Redesigning a minibinder against leucine-responsive regulatory protein

The target, bacterial leucine-responsive regulatory protein: MRRRLDQIDLRILQELQDDGRITNQALSERVGLSPRPCLERVRRLEKEGLIVRYQALVDVRKLQSCVFVLAQVALEKQGRDARHRFERRLRDTPEVIECFEVSGPFDYIAKLVCEDLDAYQDLTTGWIDDPELGVARVVTNVVLRPVRDFGRYPIFAGEGPASAG

The starting binder, 72 residues long: SGKIQEYIFDIDNDEIIISVLRDPAIRKGKVKARVTIKKNGEVIYDKLVESLSIHLKDDILTIIARESKENQ

The predicted pose of the binder on its target:
């Protein structure tokens, strides 16, 4: 019972990733619909969770003094409870803006924005010093220059006539 | 056993790795960690410290440590 997206739905998703403030009138014109059917499709894509949210991206580097840091984190082999406690700590830490569980010698890669490296050091030392988290190793790379910031995901669905989404 | 923080920098074609070992066995008195600094793989610093601060600004890496008397 999977939801099938058509080419208009895919084009709407592409247009909204390019400009989340596009008017429904302009969007409808770009995708070849009248405004009401276009709005109904957008509302359906939102209801179905394909459009998660609309957000502004703030250039915090122009706003304030800060440092961007990548942290690779390895946990001790202690089982599921320590892993869940560490993940909860990260979700509750506003400086952590992204975190991925990854393959390889580290369990996680996190991206942080901190006021400075001293603040970062205090934060991650707090992880290491908390025995409930089971953190064994943190390897840190400071971001020197953003080469490409996130802007949109590529959409591969709908390539070729056999593709289903 | 020992818990490790590492910081990896590339400064003027040199790789600088700062390794901070935080192990209860070495924390005696005011000692907080053992800090090892490698430049291009060569150990150029290896001391017990009471504090460590690391700053990077305009391609200048500044490392400030309070060394412990336990290094004797």
């Amino acid at each position: 019972m999977r939801r099938r997206l058509d080419q208009i739905d895919l084009r709407i998703l592409q247009e909204l990733q390019d400009d989340g403030r596009i008017t429904n009138q302009a969007l409808s014109e770009r995708v070849g619909l009248s405004p009401r059917p276009c709005l109904e499709r957008v509302r359906r894509l939102e209801k179905e969770g394909l459009i998660v949210r609309y957000q502004a991206l703030v250039d915090v580097r122009k706003l304030q003094s800060c440092v961007f840091v990548l942290a690779q984190v390895a946990l001790e082999k202690q089982g599921r409870d320590a892993r869940h406690r560490f993940e909860r700590r990260l979700r509750d830490t506003p400086e952590v803006i992204e975190c991925f569980e990854v393959s390889g010698p580290f369990d996680y890669i996190a991206k942080l924005v901190c006021e400075d490296l001293d603040a970062y050091q205090d934060l991650t030392t707090g992880w290491i010093d908390d025995p409930e988290l089971g953190v064994a190793r943190v390897v840190t790379n400071v971001v020197l220059r953003p080469v490409r910031d996130f802007g949109r995901y590529p959409i591969f669905a709908g390539e070729g006539p056999a593709s289903a989404g | 056993s020992g818990k490790i923080q590492e910081y990896i920098f590339d400064i003027d074609n040199d790789e600088i790795i700062i390794s901070v070992l935080r192990d209860p066995a070495i924390r005696k008195g005011k000692v907080k960690a053992r800090v090892t600094i490698k430049k291009n793989g060569e150990v150029i610093y290896d001391k017990l410290v009471e504090s460590l601060s690391i700053h990077l600004k305009d391609d200048i890496l500044t490392i400030i440590a309070r060394e412990s008397k336990e290094n004797q």

The site combines a target strand, Ala136 to Val142, with a helical face running from Leu117 to Asp129, and nearby loop residues such as Glu76. The binder's first strand pairs with the target strand through backbone hydrogen bonds, while its fourth strand and a loop meet the helix. All structures and outcomes here are predicted, not measured. Each candidate makes one or more swaps in the working design, the best binder so far, and is compared with it.

The first candidate changes Glu6 to Lys, Tyr7 to Phe, Arg27 to Lys and Leu56 to Ile. Its predicted affinity is severely compromised, and no reliable complex emerges. Glu6 had formed a salt bridge with the target's Arg137, so lysine would set like charges together. That is a plausible cause, though the other swaps may contribute.

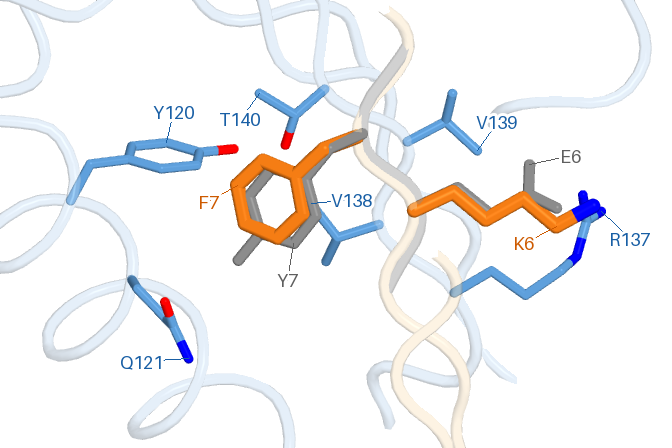
Glu6 to Lys and Tyr7 to Phe near the target's Tyr120, Arg137 and Thr140, with old side chains gray, new ones orange and target residues blue. In every panel, a dashed line is a polar contact in that particular model; the text goes by what most predictions agree on, which may be fewer bonds.

Next come Ser1 to Gly, Gln5 to Tyr, Arg22 to Ile and His55 to Glu. This variant is one to drop, predicted to bind far worse and left without a dependable pose. Gln5 had hydrogen-bonded to the target's Thr124 and Thr125, and Arg22 had rested against Thr125 and Ile128. A bulky ring and a shortened loop side chain may both fit this helix poorly.

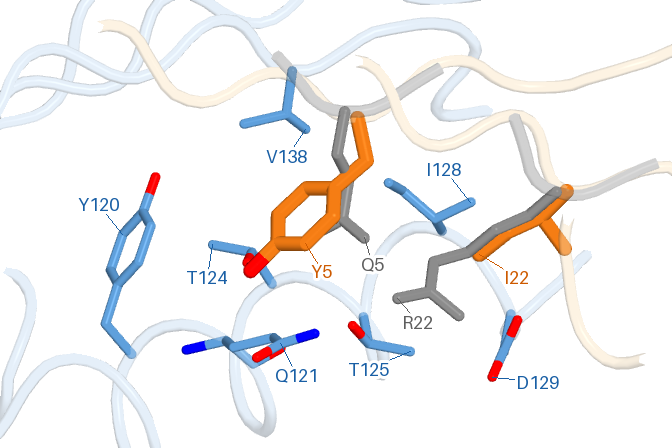
Gln5 to Tyr and Arg22 to Ile beside the target's Thr124, Thr125 and Ile128.

Should Tyr7 to Phe be made alone, recognition of the target is expected to deteriorate. The ring still lies against the target's Tyr120 and Thr140 and now also meets Gln121, so the contacts do not explain the loss. Only a hydroxyl has gone, which suggests that this partly polar patch prefers to have one.

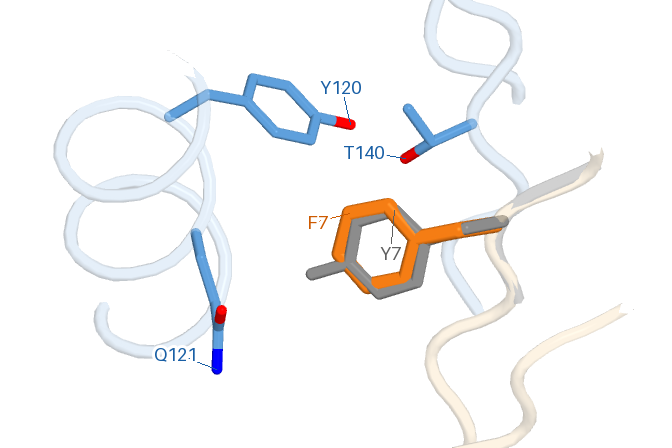
Tyr7 to Phe among the target's Tyr120, Gln121 and Thr140.

If I had to sum up Gln5 to Asn, Leu52 to Lys, Ser53 to Ala and Ile54 to Asn, the prediction would be much worse. The binder cannot be placed with confidence. Alanine lacks the hydroxyl with which Ser53 could hydrogen-bond to the target's Asp118, and asparagine may be too short to reach the threonines as Gln5 did. The starting binder remains the working design.

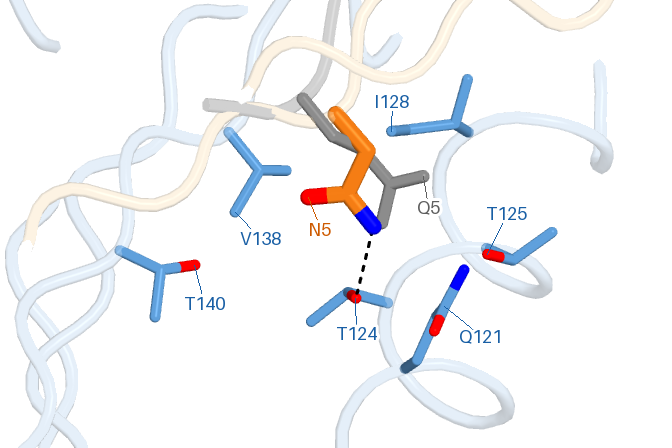
Gln5 to Asn near the target's Thr124, Thr125 and Ile128.

With Lys3 to Leu, Gln5 to Phe, Glu6 to Ser and Ile54 to Leu, computed affinity is heavily compromised. Again there is no trustworthy pose. Neutral side chains cannot reproduce the salt bridges from Lys3 to the target's Glu76 and from Glu6 to its Arg137, although the blame cannot be divided among the swaps.

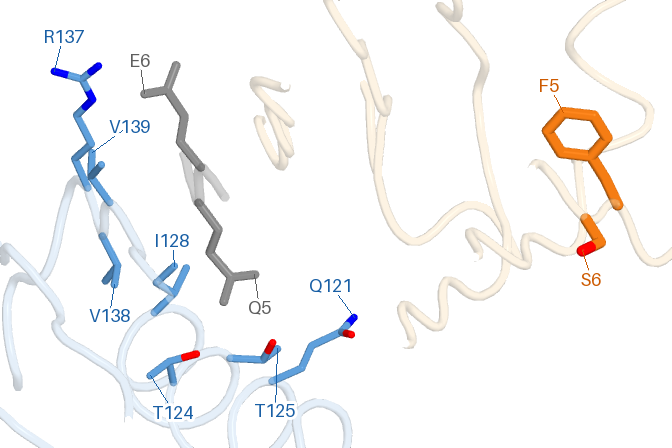
Gln5 to Phe and Glu6 to Ser, laid onto the earlier design's pose, near the target's Ile128 and Arg137.

The variant with Ile4 to Tyr and Leu56 to Val shows no predicted gain and no loss, and is set aside. Position 4 keeps its backbone bonds to the target's Ala136 and Val138, and the new ring leans on Arg137. Valine gives up Leu56's contact with the target's Val142, and the binder loses Glu6's salt bridge, among other contacts. Gains and losses may cancel, or these contacts may be dispensable.

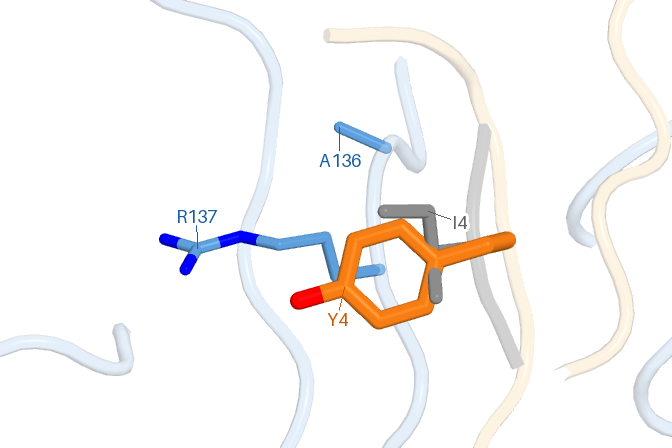
Ile4 to Tyr beside the target's Ala136 and Arg137.

Should Gly2 to Ala and His55 to Asn be made, recognition is predicted to improve. Both positions only graze the target, 2 at Ala136 and 55 near Leu117, before and after. The binder's Ser1 does gain a hydrogen bond to the target's Glu76. Alanine may steady the start of the chain, being less flexible than glycine, but neither swap is tested alone. Both enter the working design.

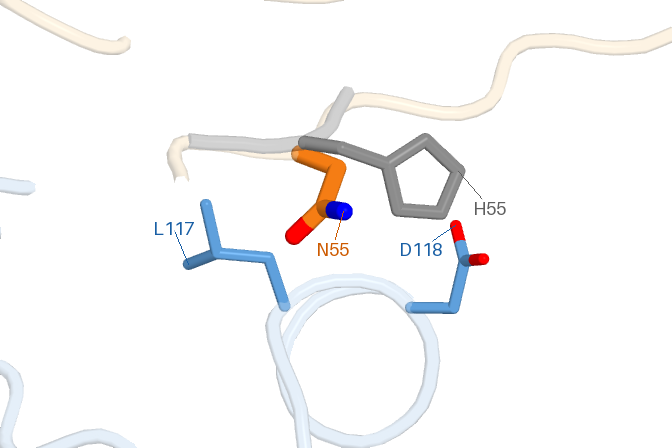
His55 to Asn near the target's Leu117 and Asp118.

Summed up briefly, the forecast for Ile4 to Leu with Tyr7 to Asp is far worse. No convincing complex forms. Aspartate replaces the ring that covered the target's Tyr120 and Thr140 with a small charged group that is costly to bury. Since position 4 has already accepted tyrosine, position 7 is the likelier culprit.

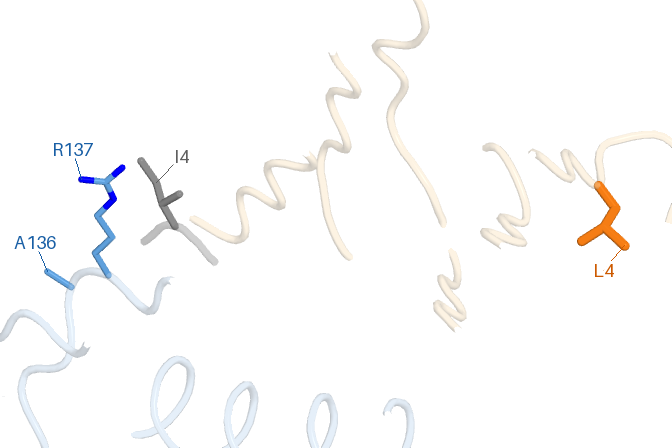
Ile4 to Leu, laid onto the earlier design's pose, beside the target's Ala136 and Arg137.

For Ile8 to Leu with Leu52 to Asp, modelled affinity falls sharply, and the pose becomes uncertain. Ile8 had touched the target's Val139 and paired with Thr140, while Leu52's backbone had bonded to Gln121. Backbone bonds need no particular side chain, but leucine and especially aspartate favor strands less than the residues they replace, which might unsettle the binder's sheet.

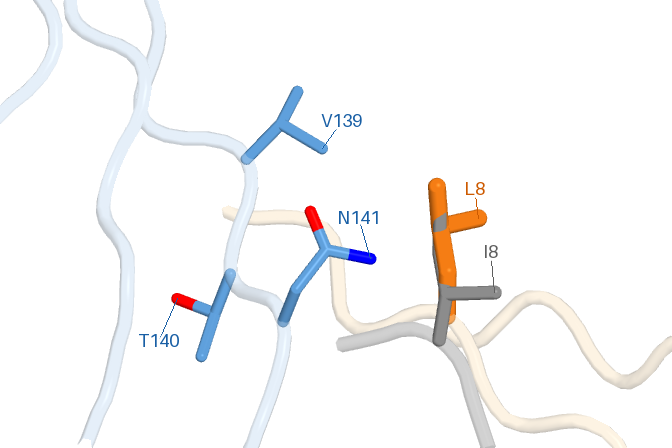
Ile8 to Leu beside the target's Val139, Thr140 and Asn141.

The Lys69 to Glu variant is predicted neither to gain nor to lose, and is not kept. This loop position has no lasting contact with the target in either form, which probably explains why even a charge reversal passes unnoticed.

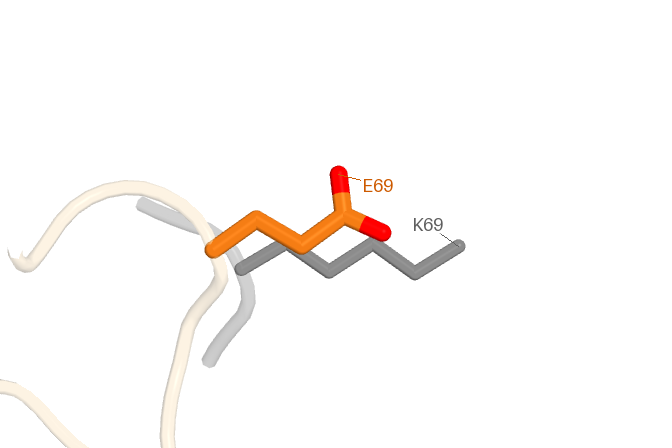
Lys69 to Glu, with no target residue close enough to be drawn.

Should Gln5 to Leu, Leu21 to Glu, Ser51 to Lys and Asp59 to Asn be made together, recognition is expected to improve. Leu5 trades glutamine's hydrogen bonds for packing against the target's Thr124, Thr125, Ile128 and Val138, whose methyl groups suit an aliphatic partner. The binder's Arg22 also gains a salt bridge to the target's Asp129, and Pro24 settles against that residue. The other swapped positions make no steady contact, so Leu5 is the natural explanation, though an unproven one. All four swaps join the working design.

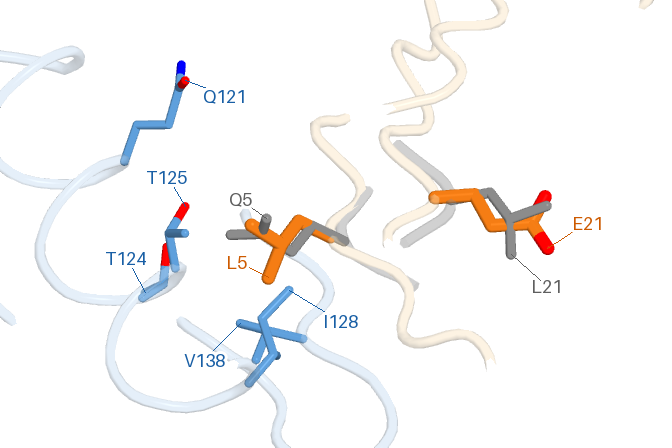
Gln5 to Leu and Leu21 to Glu, shown with the target's Thr124, Thr125, Ile128 and Val138.

In a word, Lys3 to Ile is predicted to be worse, and by a wide margin. Isoleucine still lies against the target's Ile128 and Ala136, but loses the salt bridge to Glu76 and the hydrogen bond to Val135's backbone. Leu5 and Arg22 also slip off the target's Thr125. This lone swap suggests that lysine's charged tip anchors this end of the interface in a way that hydrophobic contact cannot.

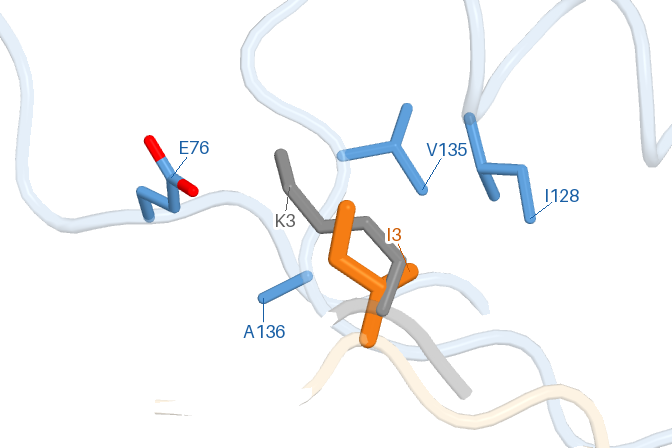
Lys3 to Ile among the target's Glu76, Ile128, Val135 and Ala136.

The next candidate combines Lys3 to Tyr, Glu6 to Asp, Phe9 to Met and Leu56 to Ile. Predicted affinity is badly compromised, with no credible placement on the target. Removing Lys3's charge again could be enough. Aspartate keeps Glu6's charge but has less reach toward the target's Arg137 and Val139, a change whose own cost stays unknown.

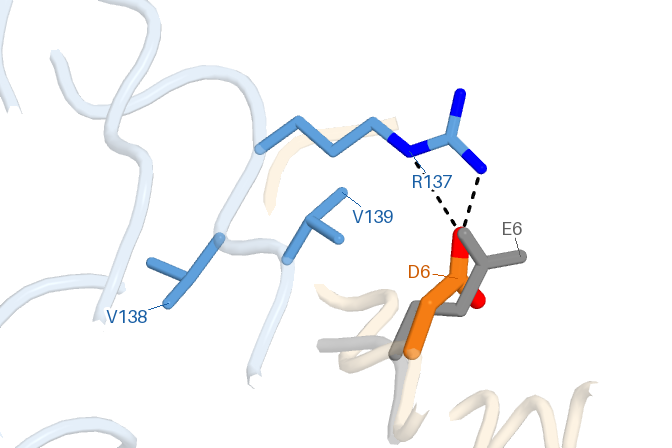
Glu6 to Asp beside the target's Arg137, Val138 and Val139.

The variant with Lys3 to Met, Phe9 to Leu, Asn55 to Glu and Leu56 to Ser is another to drop, as its computed binding is far weaker. Methionine resembles lysine without the charge, and keeps only the contact with the target's Ile128. Leu9 holds the target's Val142 but not Leu117, and the binder's Leu52 loses its backbone bond to Gln121. The result fits a need for charge at position 3 without isolating it.

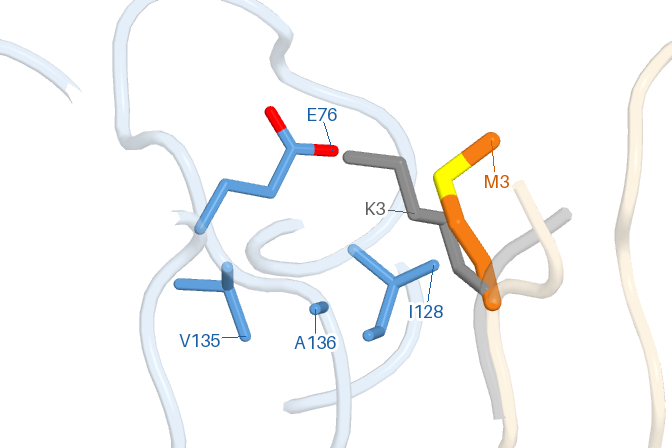
Lys3 to Met near the target's Glu76, Ile128 and Val135.

Should Ile8 to Val be made, predicted recognition continues essentially unaltered. Valine preserves the backbone pairing with the target's Thr140 but no longer reaches Val139, and the binder's Ile54 loses a backbone bond to Asp118. A branched, strand-favoring residue seems sufficient here. The working design keeps isoleucine.

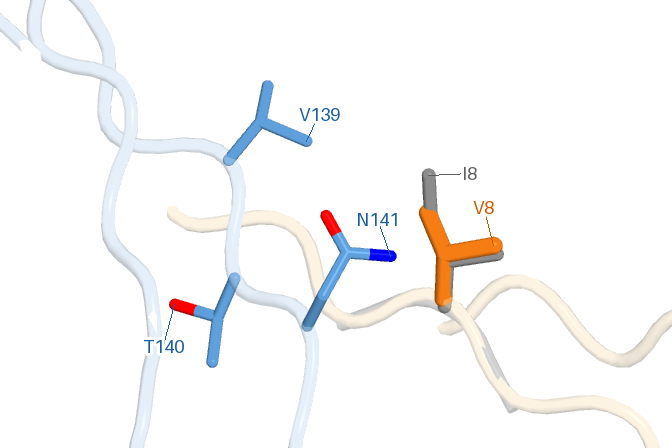
Ile8 to Val beside the target's Val139 and Thr140.

My one-word summary of the prediction for Arg22 to Phe with Leu52 to Gln is worse. Phenylalanine retains contact with the target's Thr125 and Ile128 but cannot pair with Asp129, which the binder's Arg27 takes up instead. Gln52 keeps the backbone bond to the target's Gln121 and adds some packing, while Phe9, Pro24 and Ile54 lose contacts. Arginine may suit position 22 because it offers both a hydrocarbon stem and a charge.

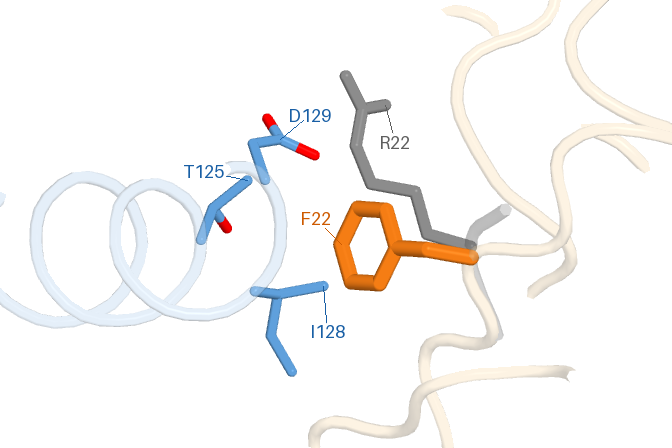
Arg22 to Phe near the target's Thr125, Ile128 and Asp129.

For Leu5 to Arg with Arg22 to Ile, expected affinity is greatly compromised. Arg5 meets the target's Gln121 and hydrogen-bonds to Thr125, abandoning the patch around Ile128 and Val138. Ile22 touches only Ile128, and Arg27 again supplies the bridge to Asp129. The new polar contacts apparently cannot make up for what is lost.

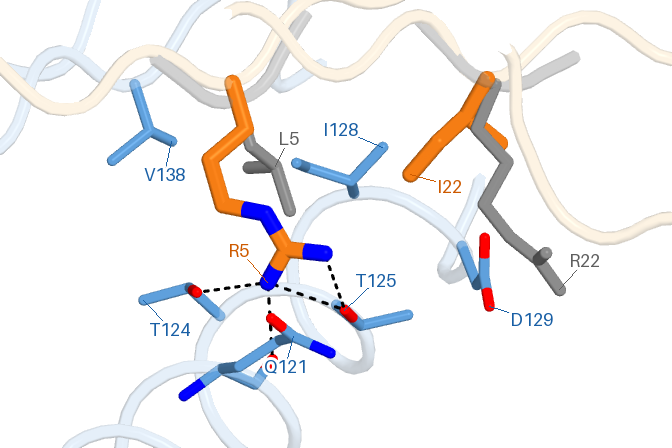
Leu5 to Arg and Arg22 to Ile around the target's Thr125, Ile128 and Asp129.

The variant carrying Ile4 to Gln, Arg22 to Phe, Ile54 to Asp and Leu56 to Phe is predicted to bind far worse, and is dropped. Several contacts appear: Gln4 hydrogen-bonds to the target's Arg137, and Phe56 lies against Asp118 and Gln121. Yet Phe22 forfeits the salt bridge to Asp129, and Asp54 loses the backbone bond to Asp118 while bringing a like charge near it. Those losses may outweigh the additions.

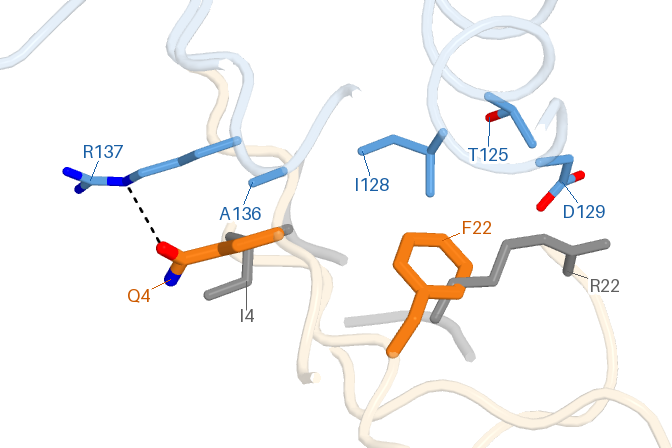
Ile4 to Gln and Arg22 to Phe, shown with the target's Ile128, Asp129 and Arg137.

Should Phe9 to Ile be made, recognition is predicted to improve. Isoleucine keeps the contact with the target's Val142 and lets go of Leu117. Meanwhile the binder's Tyr7 gains a hydrogen bond to the target's Thr124 and Ile54 pairs backbone to backbone with Asp118, although Lys3, Ile4 and Pro24 shed some packing. A smaller, strand-favoring side chain may let the binder sit better against the helix. The swap is kept.

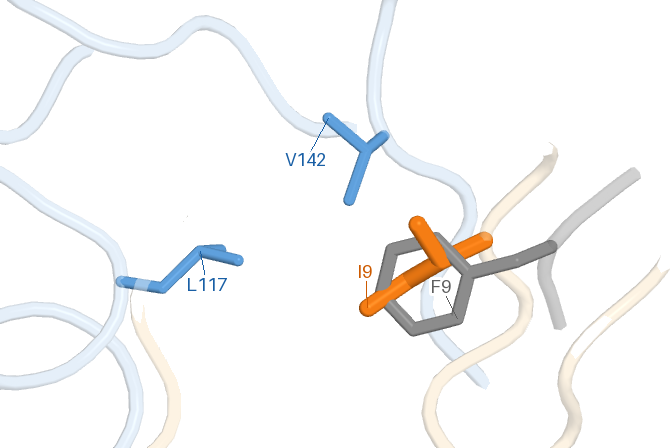
Phe9 to Ile near the target's Leu117 and Val142.

That candidate is the best overall, with a confidently modelled interface and predicted binding far better than the start. It carries Gly2 to Ala, Gln5 to Leu, Phe9 to Ile, Leu21 to Glu, Ser51 to Lys, His55 to Asn and Asp59 to Asn.

The final binder: SAKILEYIIDIDNDEIIISVERDPAIRKGKVKARVTIKKNGEVIYDKLVEKLSINLKDNILTIIARESKENQ

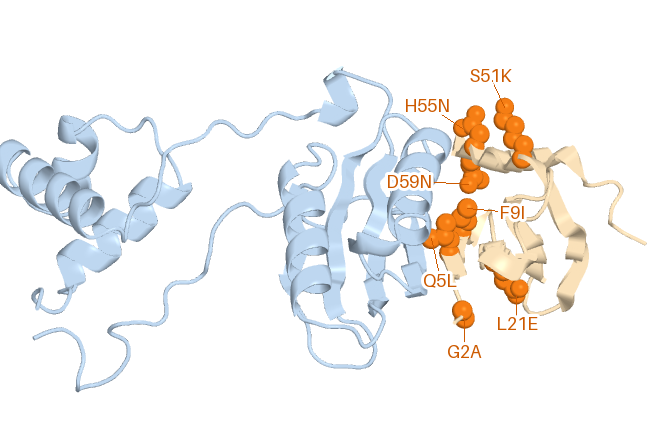
The final complex, with the target pale blue, the binder pale orange and the side chains that differ from the start as orange spheres.

The predictions favor a binder whose positions 4, 6 and 8 pair backbone to backbone with the target strand from Ala136 to Thr140. Single swaps give the firmest side-chain lessons: lysine at 3 for the target's Glu76 and Val135 backbone, tyrosine over phenylalanine at 7 beside Tyr120 and Thr124, and isoleucine over phenylalanine at 9 against Val142. Position 8 accepts isoleucine or valine.

Grouped swaps point more tentatively to leucine at 5 for the patch around the target's Ile128 and Val138, glutamate at 6 facing Arg137, and arginine at 22 facing Asp129, which Arg27 also reaches. The favored design keeps Leu52, Ser53 and Ile54 against the target's Leu117, Asp118 and Gln121. The predictions argue against removing the charge at 3 or 22 and against placing charges at 5, 7, 52 or 54. They also caution against judging a swap by its new contacts, since candidates can add them and still be predicted to bind worse.